The binder covers a patch of a DUF4265 domain-containing protein from Thalassovita where strands and loops present hydrophobic side chains, arginines and exposed backbone. It is a 92-residue minibinder that meets this surface with helices 3 and 4. Every structure and binding effect described here is computed, not measured.

Target: MANIGKLTIDLPDDAEHGRASENIFVEGLGHDRYRLQSTPFFATGLSYRDIVIARKRGSQLVFEKLLFIGGHSSYRIRPSDHAGQRAFRTYWTPLRDLGCTYDEGNFGYLLYAVDIPPDTDIATARALLEAGTAAGVWEVEEGAVGHLVVKS

Starting binder: SDEDFDRRFRLSPRTLFALVRALRSAAESSSGSERDLLLQMAERVEQMARLLAESDDPEIRKDVREMMRIVVKAAAKTPRAARIFSAFENDQ

This is the structural model for those sequences.
């Protein structure tokens, strides 16, 4: 039986987006442990399927600590107002073909929470994300890198 | 398959903590990107060990198995790491 809940993550006071917190769906695992069931839009250091400790604060379940990196990486992309949907699809299609997915959010502007699964080559995915930035199609922010990374 | 993987590696806290110590010991005598990769592997294996020490939940064991597959695949590309993980495989 799935035990789906909502995790509150407090965000830094000085973040450009101005939000105090973010809510993320989680699956309860017992003993204050929860598995992330979505990719963060704003929180850093966390990815889909990471396992965390969280505790109640009043009626809210609040993030406390990362316990287990699930192997996914998380990025955000904000489409340029000027580029249009065709350009977005052109630059997104190679990422989709690699196995990346996104959730769409609207915060007064569109924001896409991108998931890079463990079996996807993150170096290639990073290069494709950067290609969209270089072409003026979107802005990109790295959220968390759960992949094992070898520096060159 | 999960059964084939379990035949190859015994996923227990004791075994995994021993693997963590081996990876960290190897990192101490390594440098550069090899050292960094060994430390990342040790971190992942330690997280696995701590999860299994606190739960018998089959879904958590599945998460651990998937991460171990990832780490073993990465280790195969580094002869030193490959030797360490080979020493922790079950006999066939």
């Amino acid at each position: 039986m799935a035990n789906i809940g909502k995790l509150t993550i407090d965000l830094p006071d000085d973040a450009e987006h101005g939000r105090a917190s973010e809510n993320i769906f989680v699956e309860g695992l017992g003993h204050d442990r929860y598995r992330l069931q979505s990719t963060p839009f704003f929180a850093t250091g966390l990815s889909y399927r990471d396992i965390v400790i969280a505790r109640k604060r009043g009626s809210q379940l609040v993030f406390e600590k990362l316990l287990f990196i699930g192997g996914h990486s998380s990025y955000r992309i904000r489409p340029s107002d000027h580029a249009g949907q065709r350009a977005f699809r052109t630059y997104w299609t190679p990422l989709r073909d690699l196995g990346c997915t996104y959730d769409e959010g609207n915060f007064g502007y569109l924001l896409y929470a991108v998931d890079i699964p463990p079996d996807t080559d993150i170096a290639t995915a990073r290069a494709l994300l950067e290609a969209g930035t270089a072409a003026g199609v979107w802005e990109v922010e790295e959220g968390a890198v759960g992949h094992l990374v070898v520096k060159s | 398959s999960d059964e084939d993987f379990d035949r190859r590696f015994r996923l227990s806290p004791r075994t995994l903590f021993a693997l963590v110590r081996a990876l960290r010991s190897a990192a101490e005598s390594s440098s550069g990107s090899e050292r960094d990769l060994l430390l990342q592997m040790a971190e992942r294996v330690e997280q696995m060990a701590r999860l299994l020490a606190e739960s018998d939940d089959p879904e958590i064991r599945k998460d651990v198995r998937e991460m171990m597959r990832i780490v073993v695949k990465a280790a195969a590309k580094t002869p030193r790491a490959a030797r360490i993980f080979s020493a922790f495989e079950n006999d066939q």

All mutations are in the binder. Each trial is compared with the parent sequence, the best design up to that point.

## Trial 1: E54D+I60D

Q: E54 grazes target R33, and I60 packs against target L29. Is E54D+I60D predicted to strengthen, weaken or preserve binding?

A: Weaken it greatly. No reliable pose emerges. Putting a charge against L29 is a plausible cause, though neither mutation is tested alone.

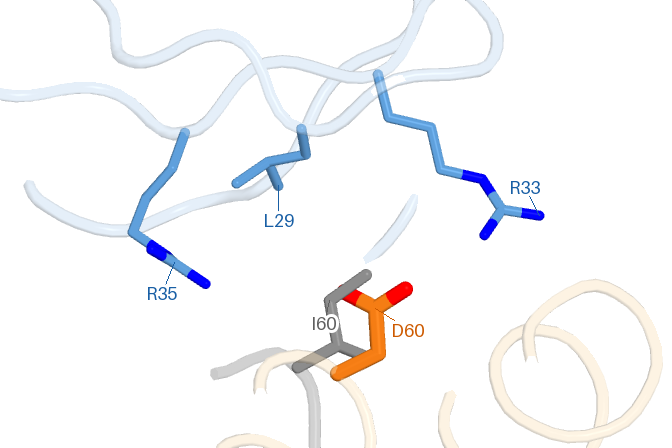
I60D near target L29, R33 and R35, with the old side chain gray, the new one orange and target residues blue. Only one of the repeated predictions is pictured each time, with dashes for its possible hydrogen bonds; the text goes by what most predictions agree on, which may be fewer bonds.

## Trial 2: D63E+I70W

Q: D63 forms salt bridges with target R35 and R49 and touches F68; I70 rests on target P118. Should D63E+I70W bind worse than the parent sequence?

A: Yes, far worse in the prediction, with no dependable pose. Glutamate may overreach the arginines, or tryptophan may crowd P118.

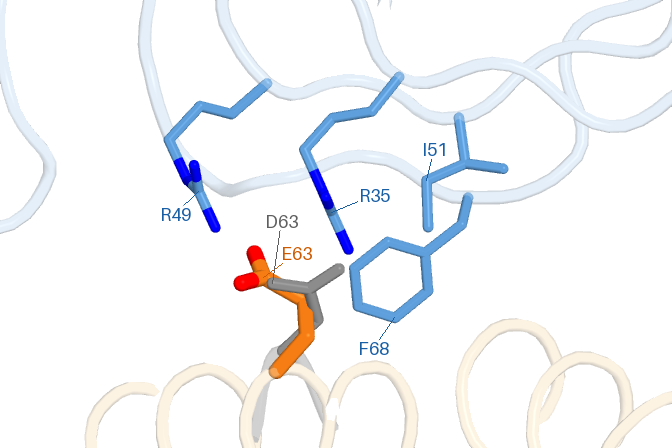
D63E, laid onto the parent's pose, near target R35, R49 and F68.

## Trial 3: S55W+D63K

Q: S55, in a loop, brushes target R33, while D63 pairs with target R35 and R49. Is S55W+D63K likely to harm binding?

A: Yes, likely very harmful. The model cannot place the binder with confidence. The arginines would presumably repel lysine, although the bulky tryptophan may contribute.

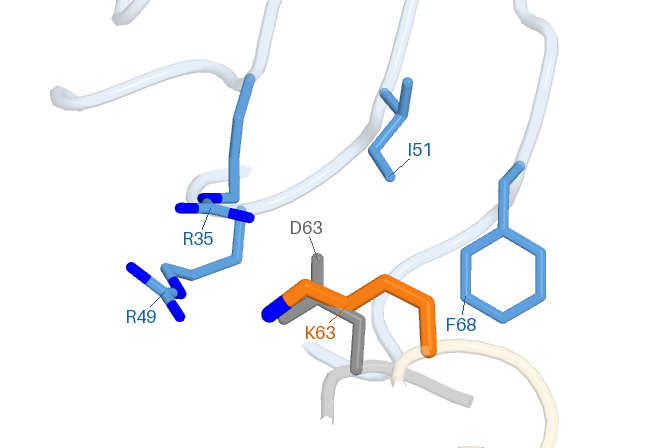
D63K near target R35, R49 and F68.

## Trial 4: R44F+I70V

Q: R44 lies against target I69 and L148 and hydrogen-bonds to the G146 backbone; I70 contacts target P118. Briefly: R44F+I70V and predicted binding?

A: Impairs it severely. F44 keeps only L148, and V70 hardly reaches P118. Elsewhere, binder Q47 and D63 lose target F68, and binder M67 loses target G70. New contacts, including a hydrogen bond from binder Q40 to the target's H147 backbone, apparently cannot compensate.

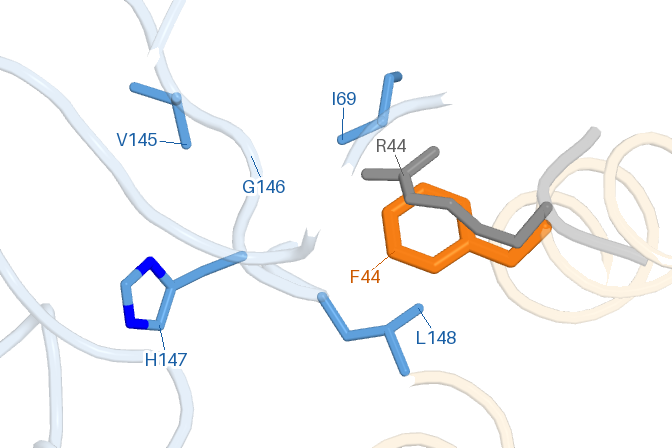
R44F near target I69, G146 and L148.

## Trial 5: E54G

Q: E54 has only a glancing contact with target R33. Is predicted binding enhanced by E54G?

A: No, essentially unaltered. G54 skims target H31 and R33. The glutamate seems dispensable here, which hints that I60D is the costlier mutation in trial 1.

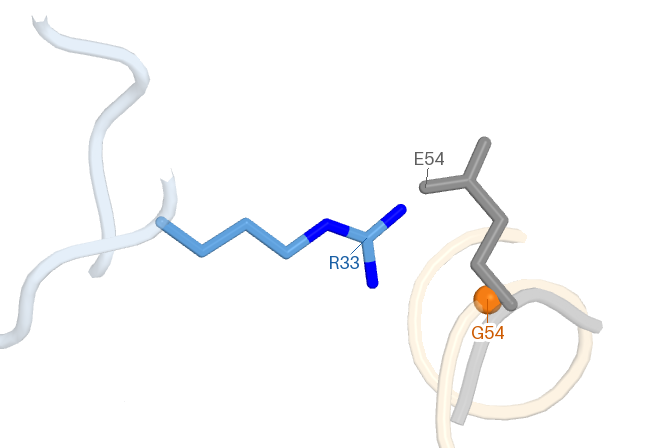
E54G near target R33.

## Trial 6: Q47L

Q: Q47 packs against target L67, F68 and I69 and hydrogen-bonds to the I69 backbone. By the computed estimate, does Q47L strengthen, weaken or preserve binding?

A: Weakens it sharply, leaving no trustworthy pose. Leucine suits hydrophobic neighbors but cannot make that hydrogen bond, so it may leave a backbone group buried without a partner.

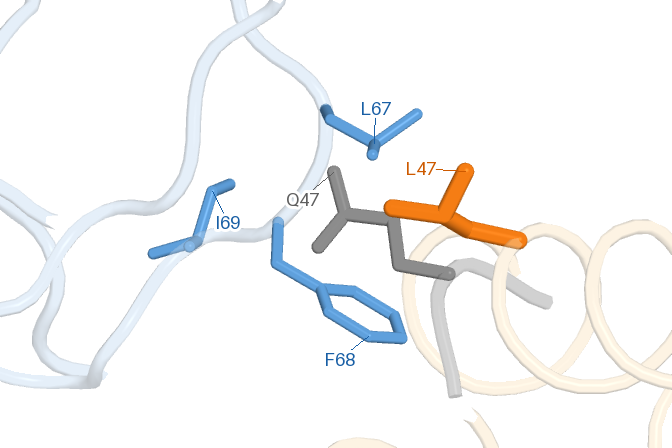
Q47L near target L67, F68 and I69.

## Trial 7: Q47H

Q: Q47H replaces the same glutamine, with its bond to the target's I69 backbone. Should this variant bind worse than the parent sequence?

A: Yes, much worse by prediction, and the pose is uncertain. Histidine can form hydrogen bonds, so polarity alone seems insufficient; glutamine's reach and flexibility probably matter.

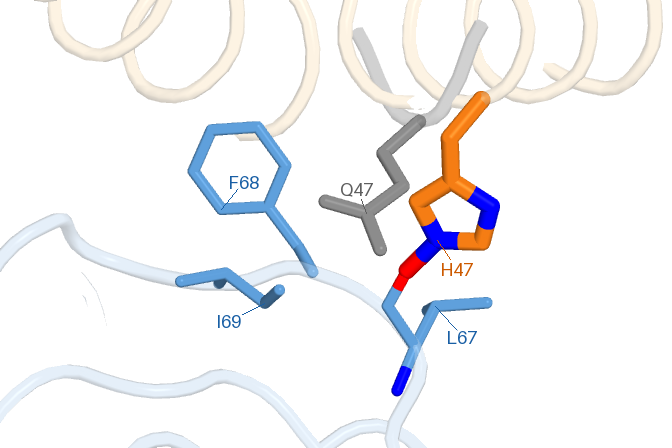
Q47H near target L67, F68 and I69.

## Trial 8: E59S

Q: E59, on helix 4, scarcely touches target R35. Is E59S likely to harm binding?

A: No, likely beneficial, and E59S joins the parent sequence. S59 hydrogen-bonds to R35. A short hydroxyl side chain seems better placed here than a long acidic one, despite the latter's complementary charge.

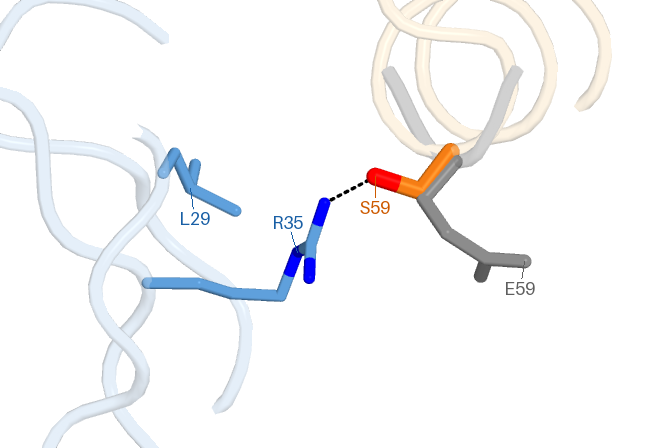
E59S near target L29 and R35.

## Trial 9: S1G+F9Y

Q: S1 and F9 sit in loops, with no lasting target contact. Briefly: S1G+F9Y and predicted binding?

A: Little effect, so neither is kept. Both new residues stay off the target. Binder L37 loses its contact with target V150, at no evident cost.

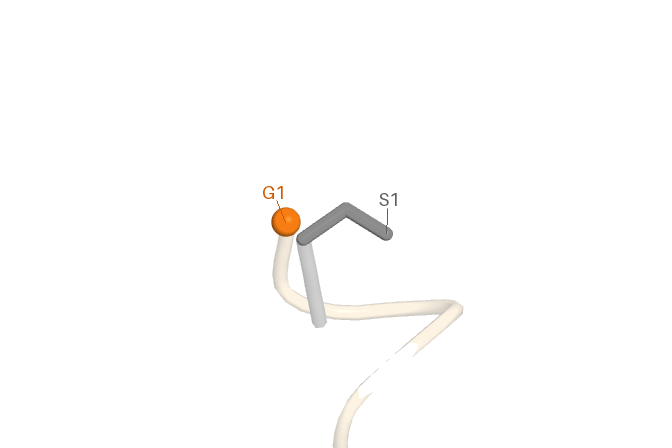
S1G, with no target residue close enough to draw.

## Trial 10: L37M

Q: L37, on helix 3, leans on target V150. Is predicted binding enhanced by L37M?

A: No, essentially unaltered, and leucine stays. M37 spreads across target L148, V149 and V150, but extra contact at this edge appears to add little.

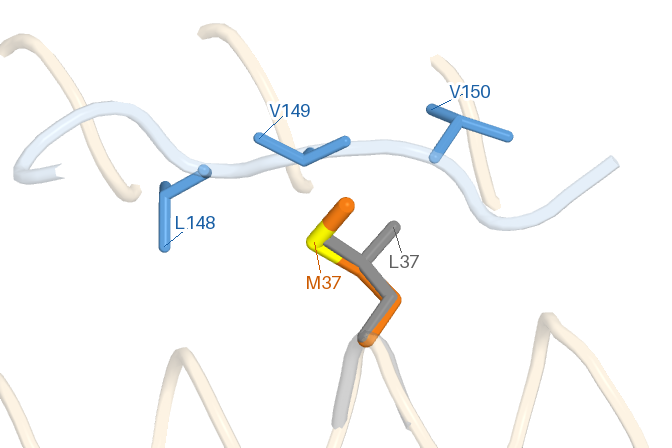
L37M near target L148, V149 and V150.

## Trial 11: L51A

Q: Binder L51 nestles against target I51 and F68. Is L51A expected to strengthen, weaken or preserve binding?

A: Weaken it drastically. No convincing pose remains. Alanine is probably too small to fill this hydrophobic site.

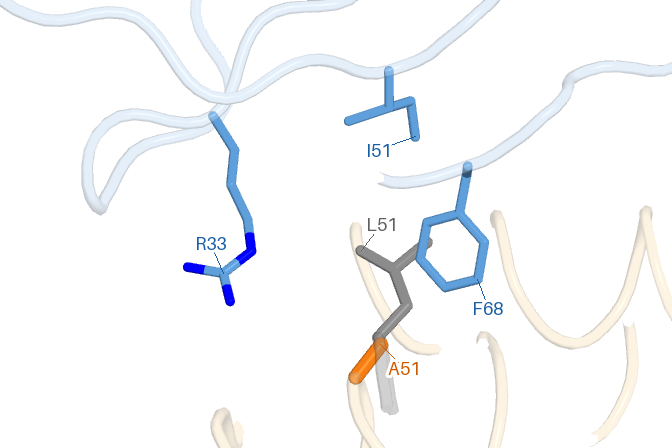
L51A near target R33, I51 and F68.

## Trial 12: R50V+E66D

Q: Neither R50 on helix 3 nor E66 on helix 4 touches the target consistently. Should R50V+E66D bind worse than the parent sequence?

A: No, it is predicted to bind better, and both mutations are carried forward. V50 lightly touches target R33 and L67, D66 stays clear, and binder L51 gains target L67. Removing a positive charge near R33 may help, but the two mutations cannot be credited separately.

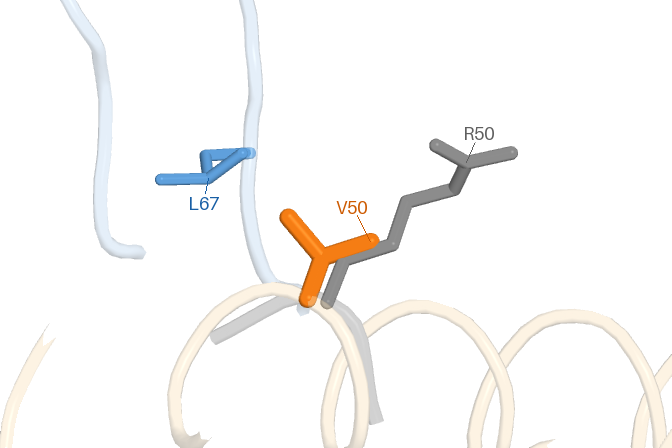
R50V near target L67.

## Trial 13: M41Q+L51F

Q: M41 brushes target L148, and L51 now packs against target I51, L67 and F68. Is M41Q+L51F likely to harm binding?

A: Yes, likely very harmful. Q41 makes no stable contact, while F51 keeps leucine's partners. Binder Q47 loses target L67 and I69, including the backbone hydrogen bond. The larger ring may push helix 3 out of position, though M41Q could share the blame.

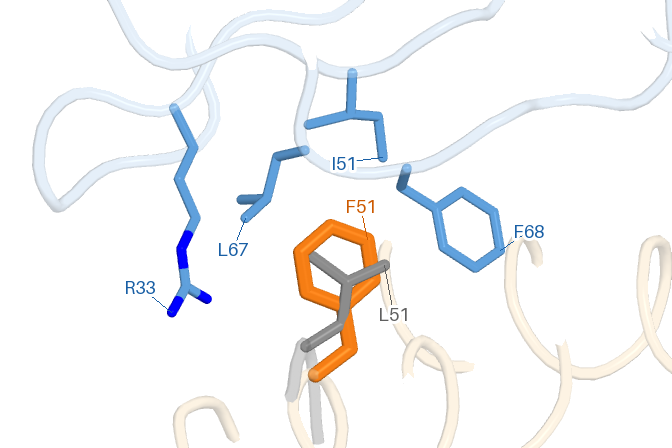
L51F near target I51, L67 and F68.

## Trial 14: M48S

Q: M48 makes marginal contact with target F68. Briefly: M48S and predicted binding?

A: No appreciable effect, and methionine stays. S48 also just reaches F68, while binder L51 loses target I51. Position 48 appears peripheral.

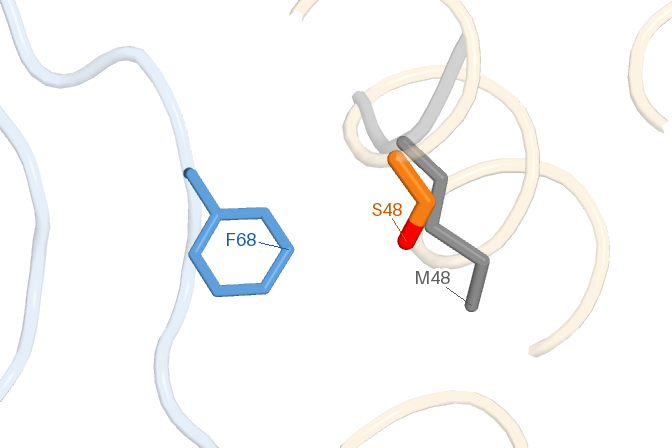
M48S near target F68.

## Trial 15: R44W+Q47F

Q: R44 and Q47 hydrogen-bond to the target backbone at G146 and I69, and both pack against I69. Is predicted binding enhanced by R44W+Q47F?

A: No, greatly diminished, with no credible pose. Rigid rings probably cannot reproduce those bonds, consistent with the earlier substitutions at both positions.

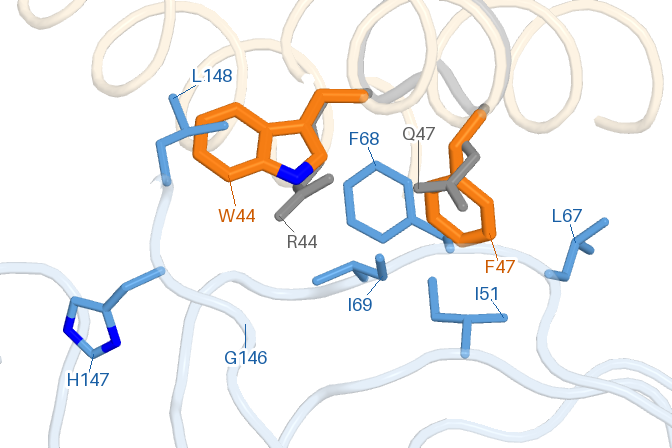
Q47F and R44W, laid onto the parent's pose, near target F68, I69, G146 and L148.

## Trial 16: A18G+A22R

Q: A18 and A22, on helix 2, have no regular contact with the target. Does A18G+A22R strengthen, weaken or preserve computed binding?

A: Strengthens it, and both mutations are kept. Neither new residue engages the target, so the contacts do not explain the gain.

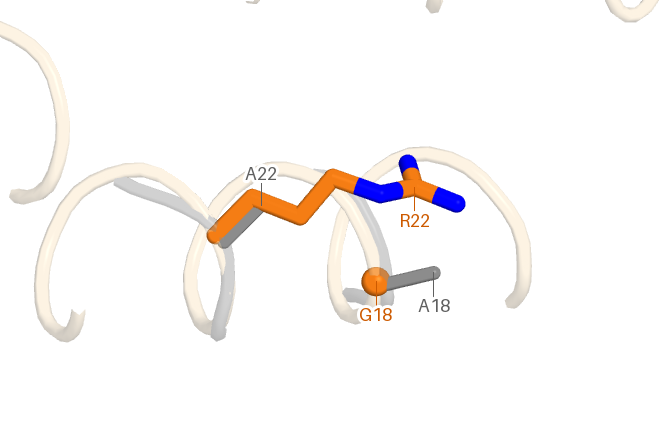
A18G and A22R, with no target residue close enough to draw.

## The final design

The best design carries A18G+A22R+R50V+E59S+E66D. It is predicted to bind far better than the starting design, with a confidently modelled interface.

Final binder: SDEDFDRRFRLSPRTLFGLVRRLRSAAESSSGSERDLLLQMAERVEQMAVLLAESDDPSIRKDVRDMMRIVVKAAAKTPRAARIFSAFENDQ

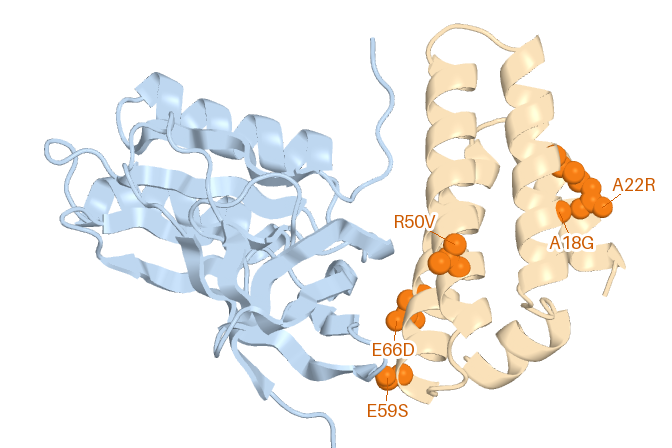
The final complex, with the target pale blue, the binder pale orange and side chains that differ from the start as orange spheres.

## What this target wants

On helix 3, the predictions favor glutamine at binder position 47 to bond with the target's I69 backbone, and leucine at 51 to fit against target I51, L67 and F68. Arginine at 44, which reaches the target's G146 backbone, also looks important, though it is only changed alongside other positions.

On helix 4, they favor serine at 59 beside target R35. Paired mutations also suggest keeping aspartate at 63 for target R35 and R49, and isoleucines at 60 and 70 for target L29 and P118. Binder positions 37, 48 and 54 tolerate the changes tried, and the gains that accompany V50, D66, G18 and R22 are known only in pairs.

The predictions argue against replacing Q47 or shrinking L51 and, less certainly, against aromatic rings at 44, 51 or 70, a charge at 60, and a longer or positive side chain at 63.